Editing a nanobody against the Probable Fe(2+)-trafficking protein

The target is the Probable Fe(2+)-trafficking protein, with the sequence: MKKIYCMKLQKQLEGFDESPFPGPIGQKILKHISKKAWQMWLDRQVMLINEYQLNTFDPKAQTFLKEQMETFLFSKDQEPPPPPGYTETKKNK

The starting nanobody, numbered sequentially and not by an antibody scheme, is: QVQLVESGGGLVQSGDSLRLSCTASGRISDFSRLGWYRQAPGKRRELVADIILGVFLNYADSVKGRFTISRDNTKDTVYLQMNSLKPEDTAVYYCNARNHLRDLNYWGKGTQVTVSS

The predicted pose of the binder on its target:
């Protein structure tokens, strides 16, 4: 069981033995993100998919979700923009 | 314990298509990373394709445009559609399912794919 300083939750928490995500962002997650913070992202990803009715095979949706993940875990921005092509009128349907 | 059973391998000619299936004895929706790996004789096992968080698809450069990974949660099955097969695709193909939050990592026994010229 590996403890790391979780940047999202700002305390020592259980991290990962191997990265849960590929590429450079996956290495940041391995170094800096706890399992607890990752679970919080998984819950938020479900919410975002449902709220915006995202087609997860659409490259625009995938880019949006990756941006949301990076912002959520590493917390530089408060609220990123909605996905390309999304309008508030879709929420009223 | 979850068991993964691959099927659909075989001997085919260059240019042919095959579809591999990997059926799990448990729910595949419980895994955050589902993938296909392959190992040719004398080589290291390599990633072919995976689905991460049900959203992010990744492919090895050597198979992009020819292979498509997909899943059917109602059948607890992961698929690999392999088109335009080449002799260099010859390998044992393995299904893998991981849950990084629970430290779970399951492998299938593999299915042989042989592509003759």
């Amino acid at each position: 069981m590996k403890k790391i300083y979780c940047m999202k939750l700002q305390k020592q928490l259980e991290g990962f033995d191997e990265s849960p995500f590929p590429g450079p962002i996956g290495q940041k997650i391995l170094k800096h993100i706890s399992k607890k913070a990752w679970q919080m992202w998984l819950d938020r990803q479900v919410m975002l998919i449902n709220e915006y009715q995202l087609n997860t095979f659409d490259p625009k949706a995938q880019t949006f979700l990756k941006e949301q993940m990076e912002t959520f875990l590493f917390s530089k921005d408060q609220e990123p923009p909605p996905p390309p092509g999304y309008t508030e009128t879709k929420k009223n349907k | 314990q979850v068991q993964l059973v691959e099927s659909g391998g075989g001997l085919v000619q260059s240019g042919d298509s095959l579809r591999l299936s990997c059926t799990a004895s448990g729910r595949i929706s419980d895994f955050s990373r589902l993938g296909w790996y392959r190992q040719a004789p004398g080589k290291r096992r390599e990633l072919v394709a995976d689905i991460i968080l049900g959203v992010f698809l990744n492919y090895a450069d050597s198979v992009k445009g020819r292979f498509t990974i997909s899943r059917d949660n109602t059948k607890d099955t992961v698929y690999l559609q392999m088109n335009s097969l080449k002799p260099e695709d010859t390998a044992v193909y393995y299904c893998n399912a991981r849950n990084h939050l629970r430290d779970l990592n399951y492998w299938g026994k593999g299915t042989q794919v042989t592509v003759s010229s």

All structures and binding outcomes described here are computational predictions, not measurements.

The first round combines p.Asn58Tyr in CDR2 with p.Asn99Lys in CDR3, and predicted binding is greatly reduced. In the starting design, Asn58 only grazes target Pro22, and Asn99 has no lasting contact. The variant cannot be placed reliably on the target, a result these sparse contacts do not explain. The starting design remains the current lead.

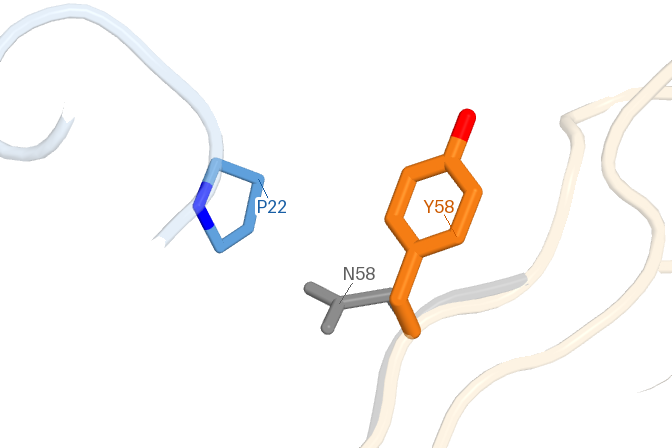
The edit p.Asn58Tyr is overlaid on the earlier pose near target Pro22, with the old side chain gray, the new one orange and target residues blue. Throughout, dashed lines are the polar contacts of just the one model drawn; some don't hold up in repeat predictions, and the text doesn't count them.

Round two pairs p.Arg33His in CDR1 with p.Asp103Tyr in CDR3 and is predicted to be very harmful. Binder Arg33 lightly touches target Ser19 and Pro22, while Asp103 forms a salt bridge with target Lys35, close to the target's similarly charged Glu14 and Asp17. No convincing complex emerges. Tyrosine cannot keep the salt bridge, which may contribute, but the two edits cannot be separated.

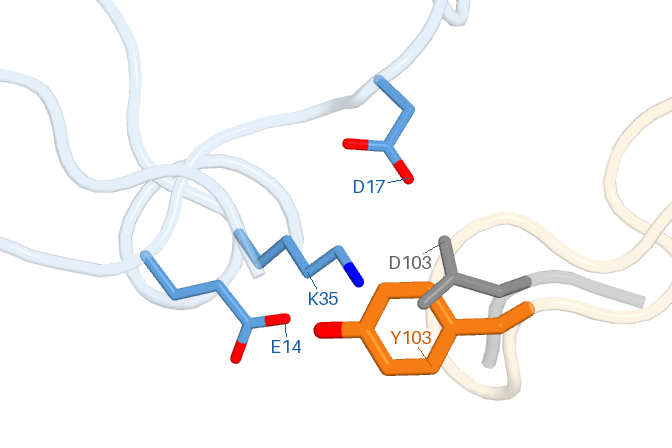
The edit p.Asp103Tyr is overlaid on the earlier pose beside target Glu14, Asp17 and Lys35.

With p.Leu53Gln in CDR2 and p.His100Tyr in CDR3, round three leaves predicted binding essentially unchanged. Gln53 still rests against target Trp38 and Leu42, though leucine's backbone hydrogen bond to target Gln45 is gone. Tyr100 keeps histidine's contacts with target Phe16, Glu18 and Pro20 and adds Ser19. The preserved packing may explain the tolerance, but neither edit is adopted.

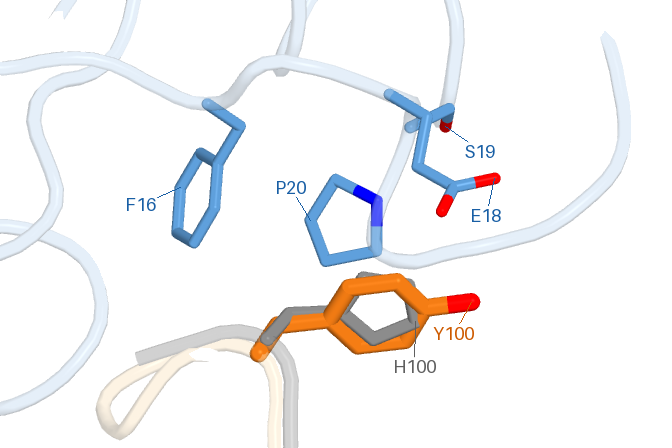
The edit p.His100Tyr is shown with target Phe16, Glu18, Ser19 and Pro20.

Round four introduces p.Ser32Asp in CDR1 and p.Asn105Ser in CDR3, and predicted binding is improved. Ser32 has no consistent partner, whereas Asp32 just reaches target Pro20 and Trp38. Binder position 105 makes no stable contact with either side chain. So marginal a change does not account for the gain or show which edit supplies it. Both are carried forward in the new current lead.

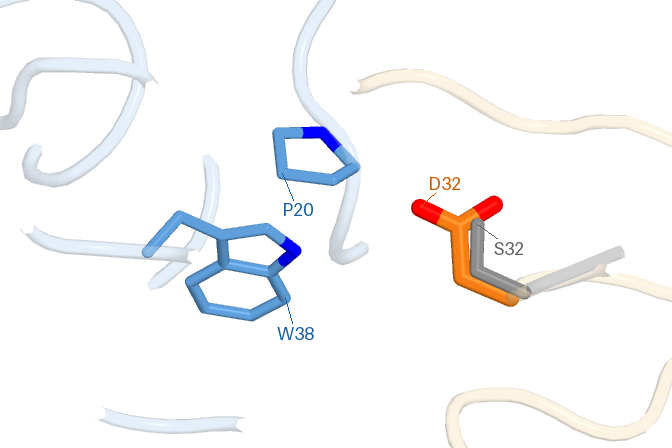
The edit p.Ser32Asp appears beside target Pro20 and Trp38.

In round five, the CDR3 edits p.His100Asn and p.Leu101Asp are predicted to be severely harmful. In the current lead, His100 lies against target Phe16, Glu18 and Pro20, and Leu101 nestles among target Phe16, Lys35, Trp38 and Gln39. The variant has no dependable placement. Burying a carboxylate beside aromatic rings is probably costly, and losing the histidine ring may add to the effect.

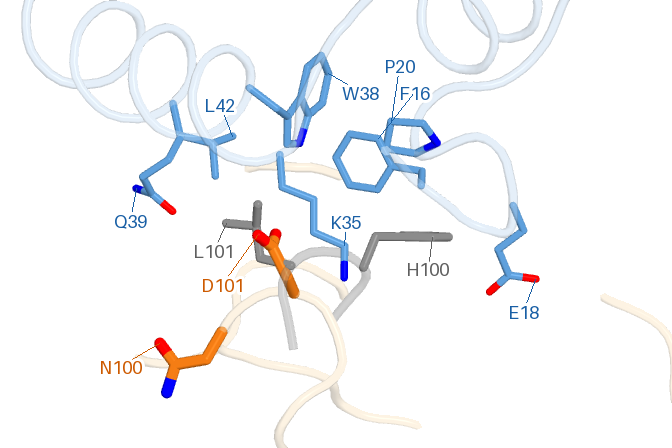
The edits p.Leu101Asp and p.His100Asn are shown with target residues including Phe16, Pro20, Lys35 and Trp38.

Round six makes p.Val55Leu and p.Phe56Asp in CDR2, and predicted binding is sharply reduced. Binder Val55 meets target Thr56 and Leu65, while binder Phe56 sits against target Phe21, Leu65 and Lys66. The edited nanobody finds no well-defined position. Although aspartate could in principle pair with the lysine, this largely nonpolar patch seems to need a ring. The effect of the larger leucine is unresolved.

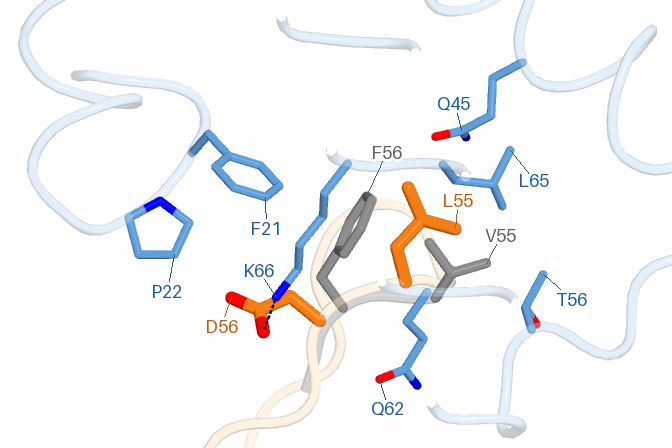
The edits p.Phe56Asp and p.Val55Leu are shown with target residues including Phe21, Thr56, Leu65 and Lys66.

Round seven joins p.Arg33Gln to p.Phe56Asp, a combination predicted to be highly harmful. Binder Arg33 only brushes target Ser19 in the current lead, whereas Phe56 packs against target Phe21, Leu65 and Lys66. The variant's interface is too uncertain to describe. A similar loss with a different partner edit points toward Asp56, without isolating it.

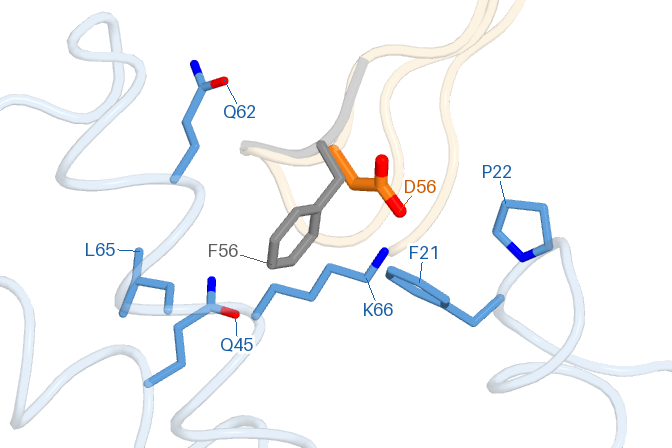
The edit p.Phe56Asp is superimposed on the earlier pose near target Phe21, Leu65 and Lys66.

After p.Leu53Arg and p.Asp103Glu in round eight, predicted binding is greatly reduced. Binder Leu53 ordinarily packs against target Trp38 and Leu42, and Asp103 pairs with target Lys35, but the variant yields no trustworthy arrangement. Glutamate preserves the negative charge, while arginine brings a long, charged side chain to a hydrophobic helix surface, making it the likelier cause.

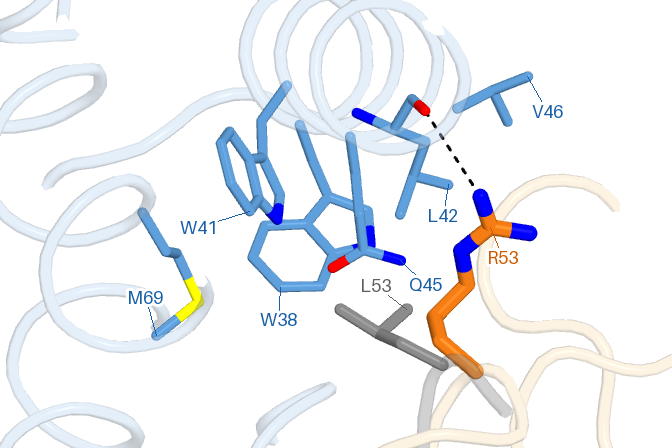
The edit p.Leu53Arg appears among target Trp38, Trp41, Leu42 and Gln45.

The ninth round, p.Phe56Ser with p.Leu101Tyr, is predicted to be very harmful. No reliable complex is available, so the explanation rests on the old contacts. Serine is probably too small and polar to replace the binder's ring against target Phe21 and Leu65, and tyrosine may fit poorly where leucine meets target Phe16 and Trp38. Either edit could be responsible.

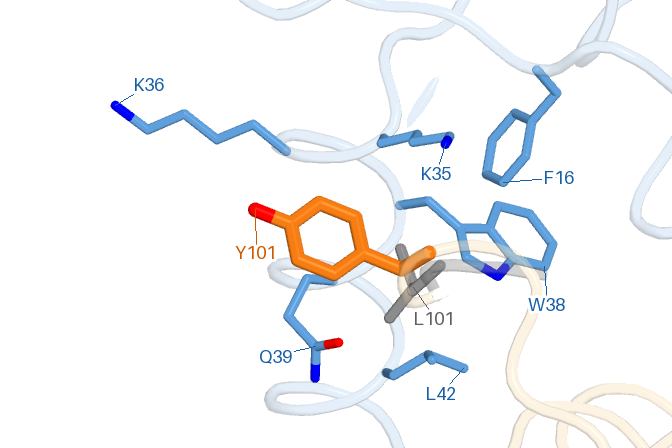
The edit p.Leu101Tyr is shown near target Phe16, Lys35, Trp38 and Gln39.

Round ten brings p.Leu53Thr and p.His100Trp, and predicted binding is reduced. Thr53 retains the packing against target Trp38 and Leu42 and the backbone hydrogen bond to target Gln45, and adds further hydrogen bonding to that glutamine. Trp100 touches target Phe16, Glu18 and Pro20, just as histidine does. These contacts leave the decline unexplained, and show that an added hydrogen bond need not mean a better design.

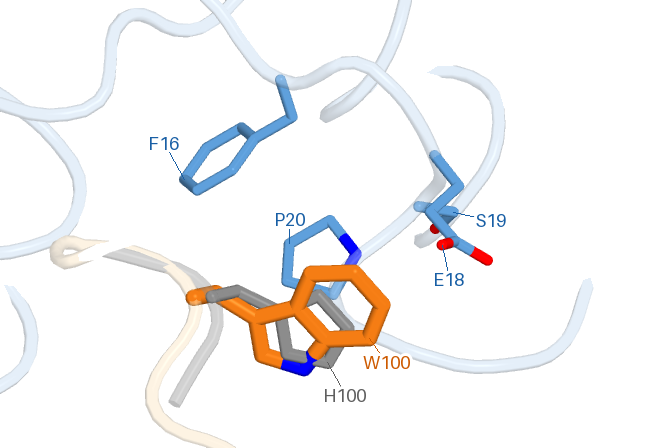
The edit p.His100Trp appears beside target Phe16, Glu18, Ser19 and Pro20.

Together, p.Phe56Asp and the CDR3 edit p.Arg98Ser are predicted in round eleven to be severely harmful. Binder Arg98 forms a salt bridge with target Glu18 that serine cannot reproduce, and Asp56 lacks the ring that lies against target Phe21 and Leu65. The nanobody's position becomes uncertain, plausibly because charge pairing and hydrophobic packing are removed at once. The arginine's own importance remains open.

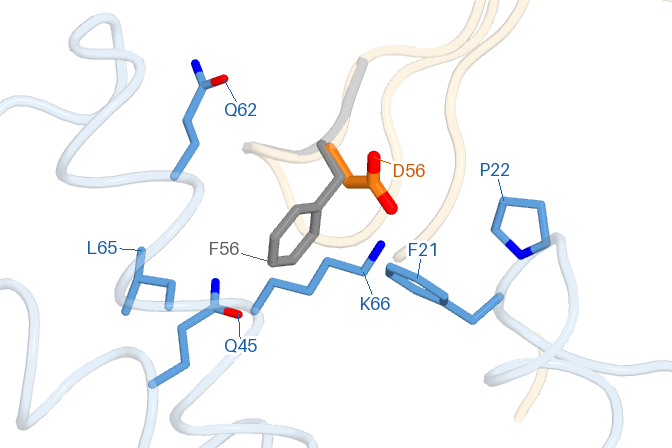
The edit p.Phe56Asp is laid over the earlier pose with target Phe21, Gln62, Leu65 and Lys66.

In round twelve, p.Leu53His accompanies p.Leu101Asp, and predicted binding is strongly reduced. Both binder leucines touch target Trp38, with Leu53 also reaching target Leu42 and Leu101 target Phe16. No clear binding geometry is predicted for the variant. Polar or charged replacements presumably strip away the nonpolar cover that CDR2 and CDR3 jointly give the tryptophan.

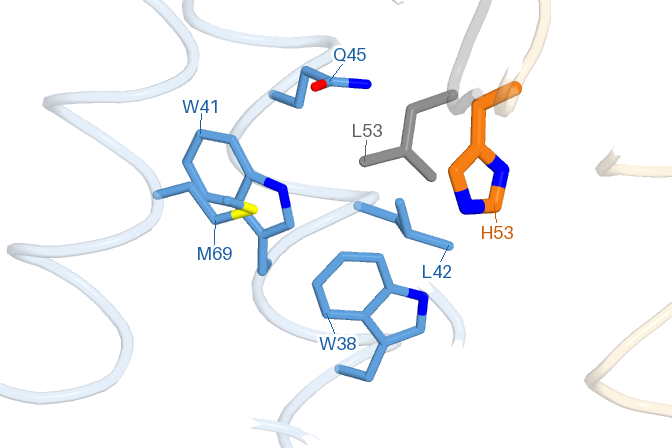
The edit p.Leu53His is shown with target Trp38, Trp41, Leu42, Gln45 and Met69.

Round thirteen applies p.Ile52Arg and p.Phe56Gly, both in CDR2, and is predicted to be highly harmful. Binder Ile52 rests on target Phe21 and Pro22, and binder Phe56 shares the contact with Phe21. The variant cannot be positioned with confidence. One edit adds charge and the other deletes a side chain, so both could undermine packing around the same target ring.

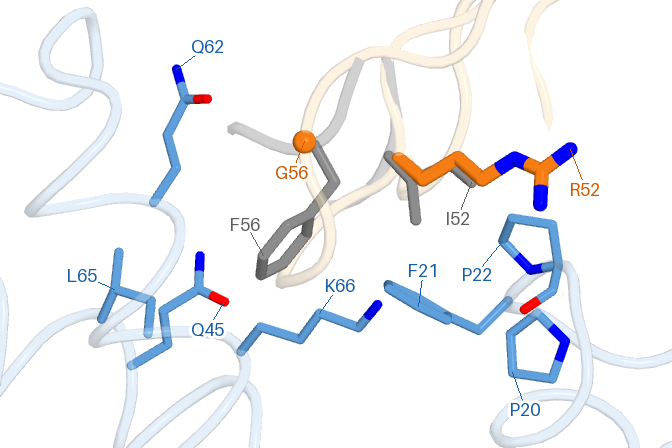
The edits p.Phe56Gly and p.Ile52Arg appear with target residues including Phe21, Pro22 and Leu65.

With p.Asp30Ser in CDR1 and p.Asn58Tyr, round fourteen is predicted to be harmless, with no clear gain. Binder position 30 has no persistent contact before or after. Tyr58 packs against target Pro22, which asparagine only skims. Tyrosine can thus be accommodated here, which casts suspicion on p.Asn99Lys in the first round, although the backgrounds differ. The current lead stays as it is.

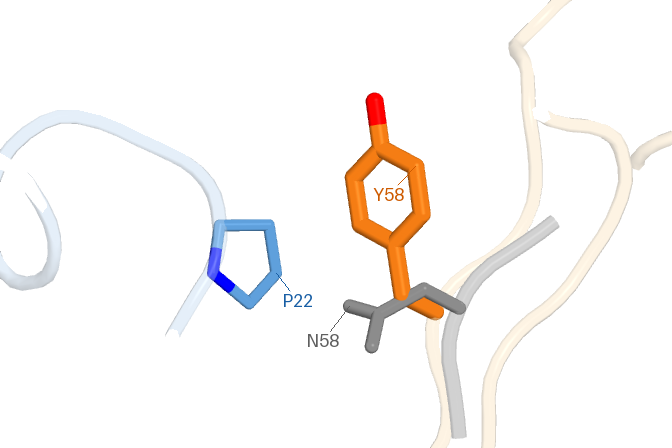
The edit p.Asn58Tyr is shown next to target Pro22.

Round fifteen tests p.Phe56His with p.Asp103Glu, and predicted binding is reduced. His56 keeps the contacts with target Phe21, Leu65 and Lys66. Glu103 keeps the salt bridge to target Lys35 and stays near target Glu14 and Asp17. As the partners are the same, the cost may lie in histidine's polarity or glutamate's length. The loss is milder than in rounds that remove the ring at binder position 56, suggesting that histidine partly substitutes for phenylalanine.

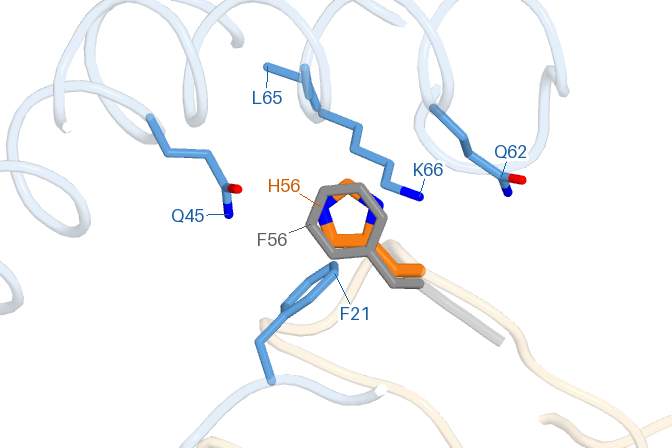
The edit p.Phe56His appears among target Phe21, Gln45, Gln62, Leu65 and Lys66.

The edits of round sixteen, p.Leu53His and p.Leu101Gln, are predicted to be harmful. His53 stays against target Trp38 and Leu42 and hydrogen bonds to the tryptophan, but loses the backbone bond to target Gln45. Gln101 still meets target Phe16 and Lys35 and gains backbone-mediated hydrogen bonds with the lysine, while giving up target Trp38 and Gln39. Binder Phe56 also reaches target Gln62. The new contacts apparently do not repay what the leucines provide.

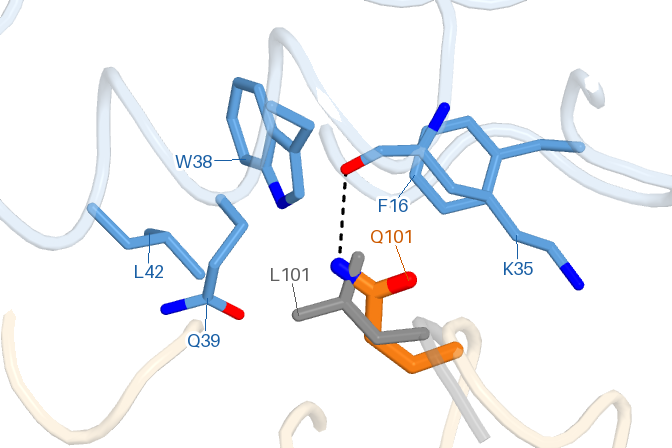
The edit p.Leu101Gln is shown with target Phe16, Lys35, Trp38, Gln39 and Leu42.

Round seventeen combines p.Asn58Tyr with p.His100Pro, and predicted binding is greatly improved. Tyr58 turns a glancing contact with target Pro22 into packing. Pro100 keeps target Phe16 and Pro20 but gives up histidine's contact with Glu18. Elsewhere, binder Arg33 now hydrogen bonds to the backbone of target Ser19 and lies against Pro20, and the binder's framework Leu47 reaches target Pro22. Proline may stiffen CDR3 in a shape that seats the nanobody better on this target loop. Since Tyr58 brings no clear gain in round fourteen, proline or the combination is the likely source. Both edits enter the current lead.

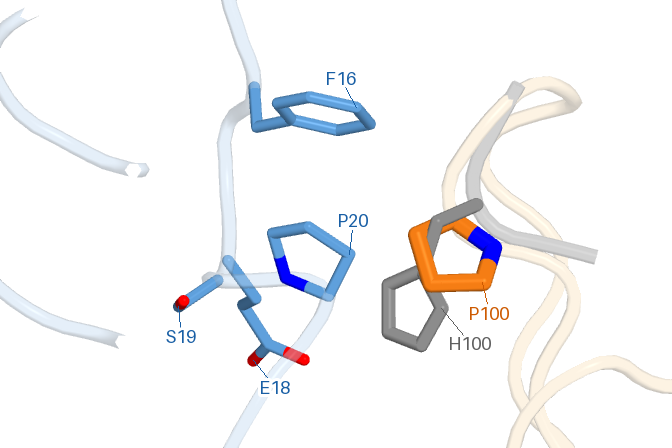
The edit p.His100Pro appears with target Phe16, Glu18, Ser19 and Pro20.

In round eighteen, p.Leu53Gly and the reversion p.Pro100His are predicted to be very harmful. Gly53 keeps the backbone hydrogen bond to target Gln45 but has no side chain to set against target Trp38 and Leu42. His100 touches target Phe16 and Pro20, as proline does, and hydrogen bonds to the backbone of target Ser19, while binder Leu101 loses target Phe16. Lost packing and greater loop flexibility may both contribute, and neither edit is kept.

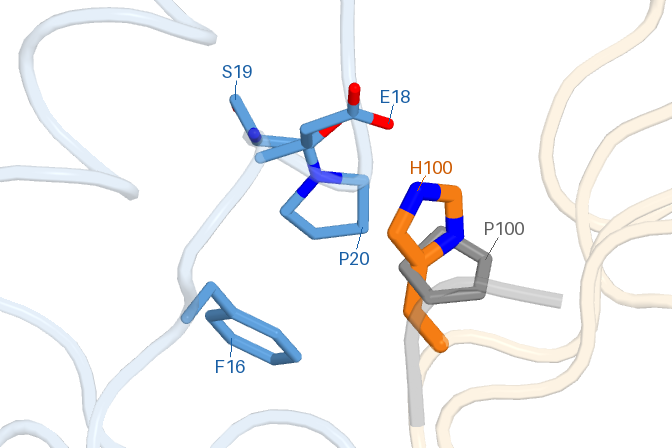
The edit p.Pro100His is shown beside target Phe16, Glu18, Ser19 and Pro20.

The best design overall comes from round seventeen and carries p.Ser32Asp, p.Asn58Tyr, p.His100Pro and p.Asn105Ser. Its interface is modelled with confidence, and its predicted binding is greatly improved over the start. Its sequence is: QVQLVESGGGLVQSGDSLRLSCTASGRISDFDRLGWYRQAPGKRRELVADIILGVFLYYADSVKGRFTISRDNTKDTVYLQMNSLKPEDTAVYYCNARNPLRDLSYWGKGTQVTVSS

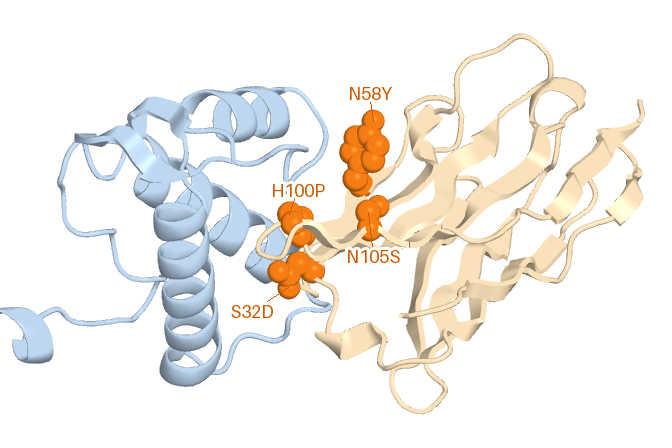
The whole final complex is shown with the target pale blue, the binder pale orange and the side chains that differ from the start as orange spheres.

Against this target, the predictions favor a binder that preserves a hydrophobic core across CDR2 and CDR3. Binder Ile52, Val55 and Phe56 cover the surface around target Phe21 and Leu65, with Phe56 also reaching target Met69 in the final design, and a nonpolar aromatic ring fares best at position 56. Binder Leu53 and Leu101 flank target Trp38, where medium-sized aliphatic side chains are favored, although glutamine at 53 is tolerated in one pairing. Around this core, the best design keeps a positive Arg98 opposite target Glu18 and a negative Asp103 opposite target Lys35.

The largest predicted gain lies along the target loop from Phe16 to Pro22, where binder Pro100 and Tyr58 together are accompanied by closer contacts from Arg33 and Leu47. Binder Asp32 and Ser105 are also favored as a pair, for unclear reasons. The predictions disfavor designs with small or acidic residues at binder position 56, with aspartate, glutamine or tyrosine at 101, with arginine at 52 or 53, or with glycine at 53. Because every round changes two residues, these preferences are inferences, but they consistently favor keeping nonpolar packing over trading it for charge or extra hydrogen bonds.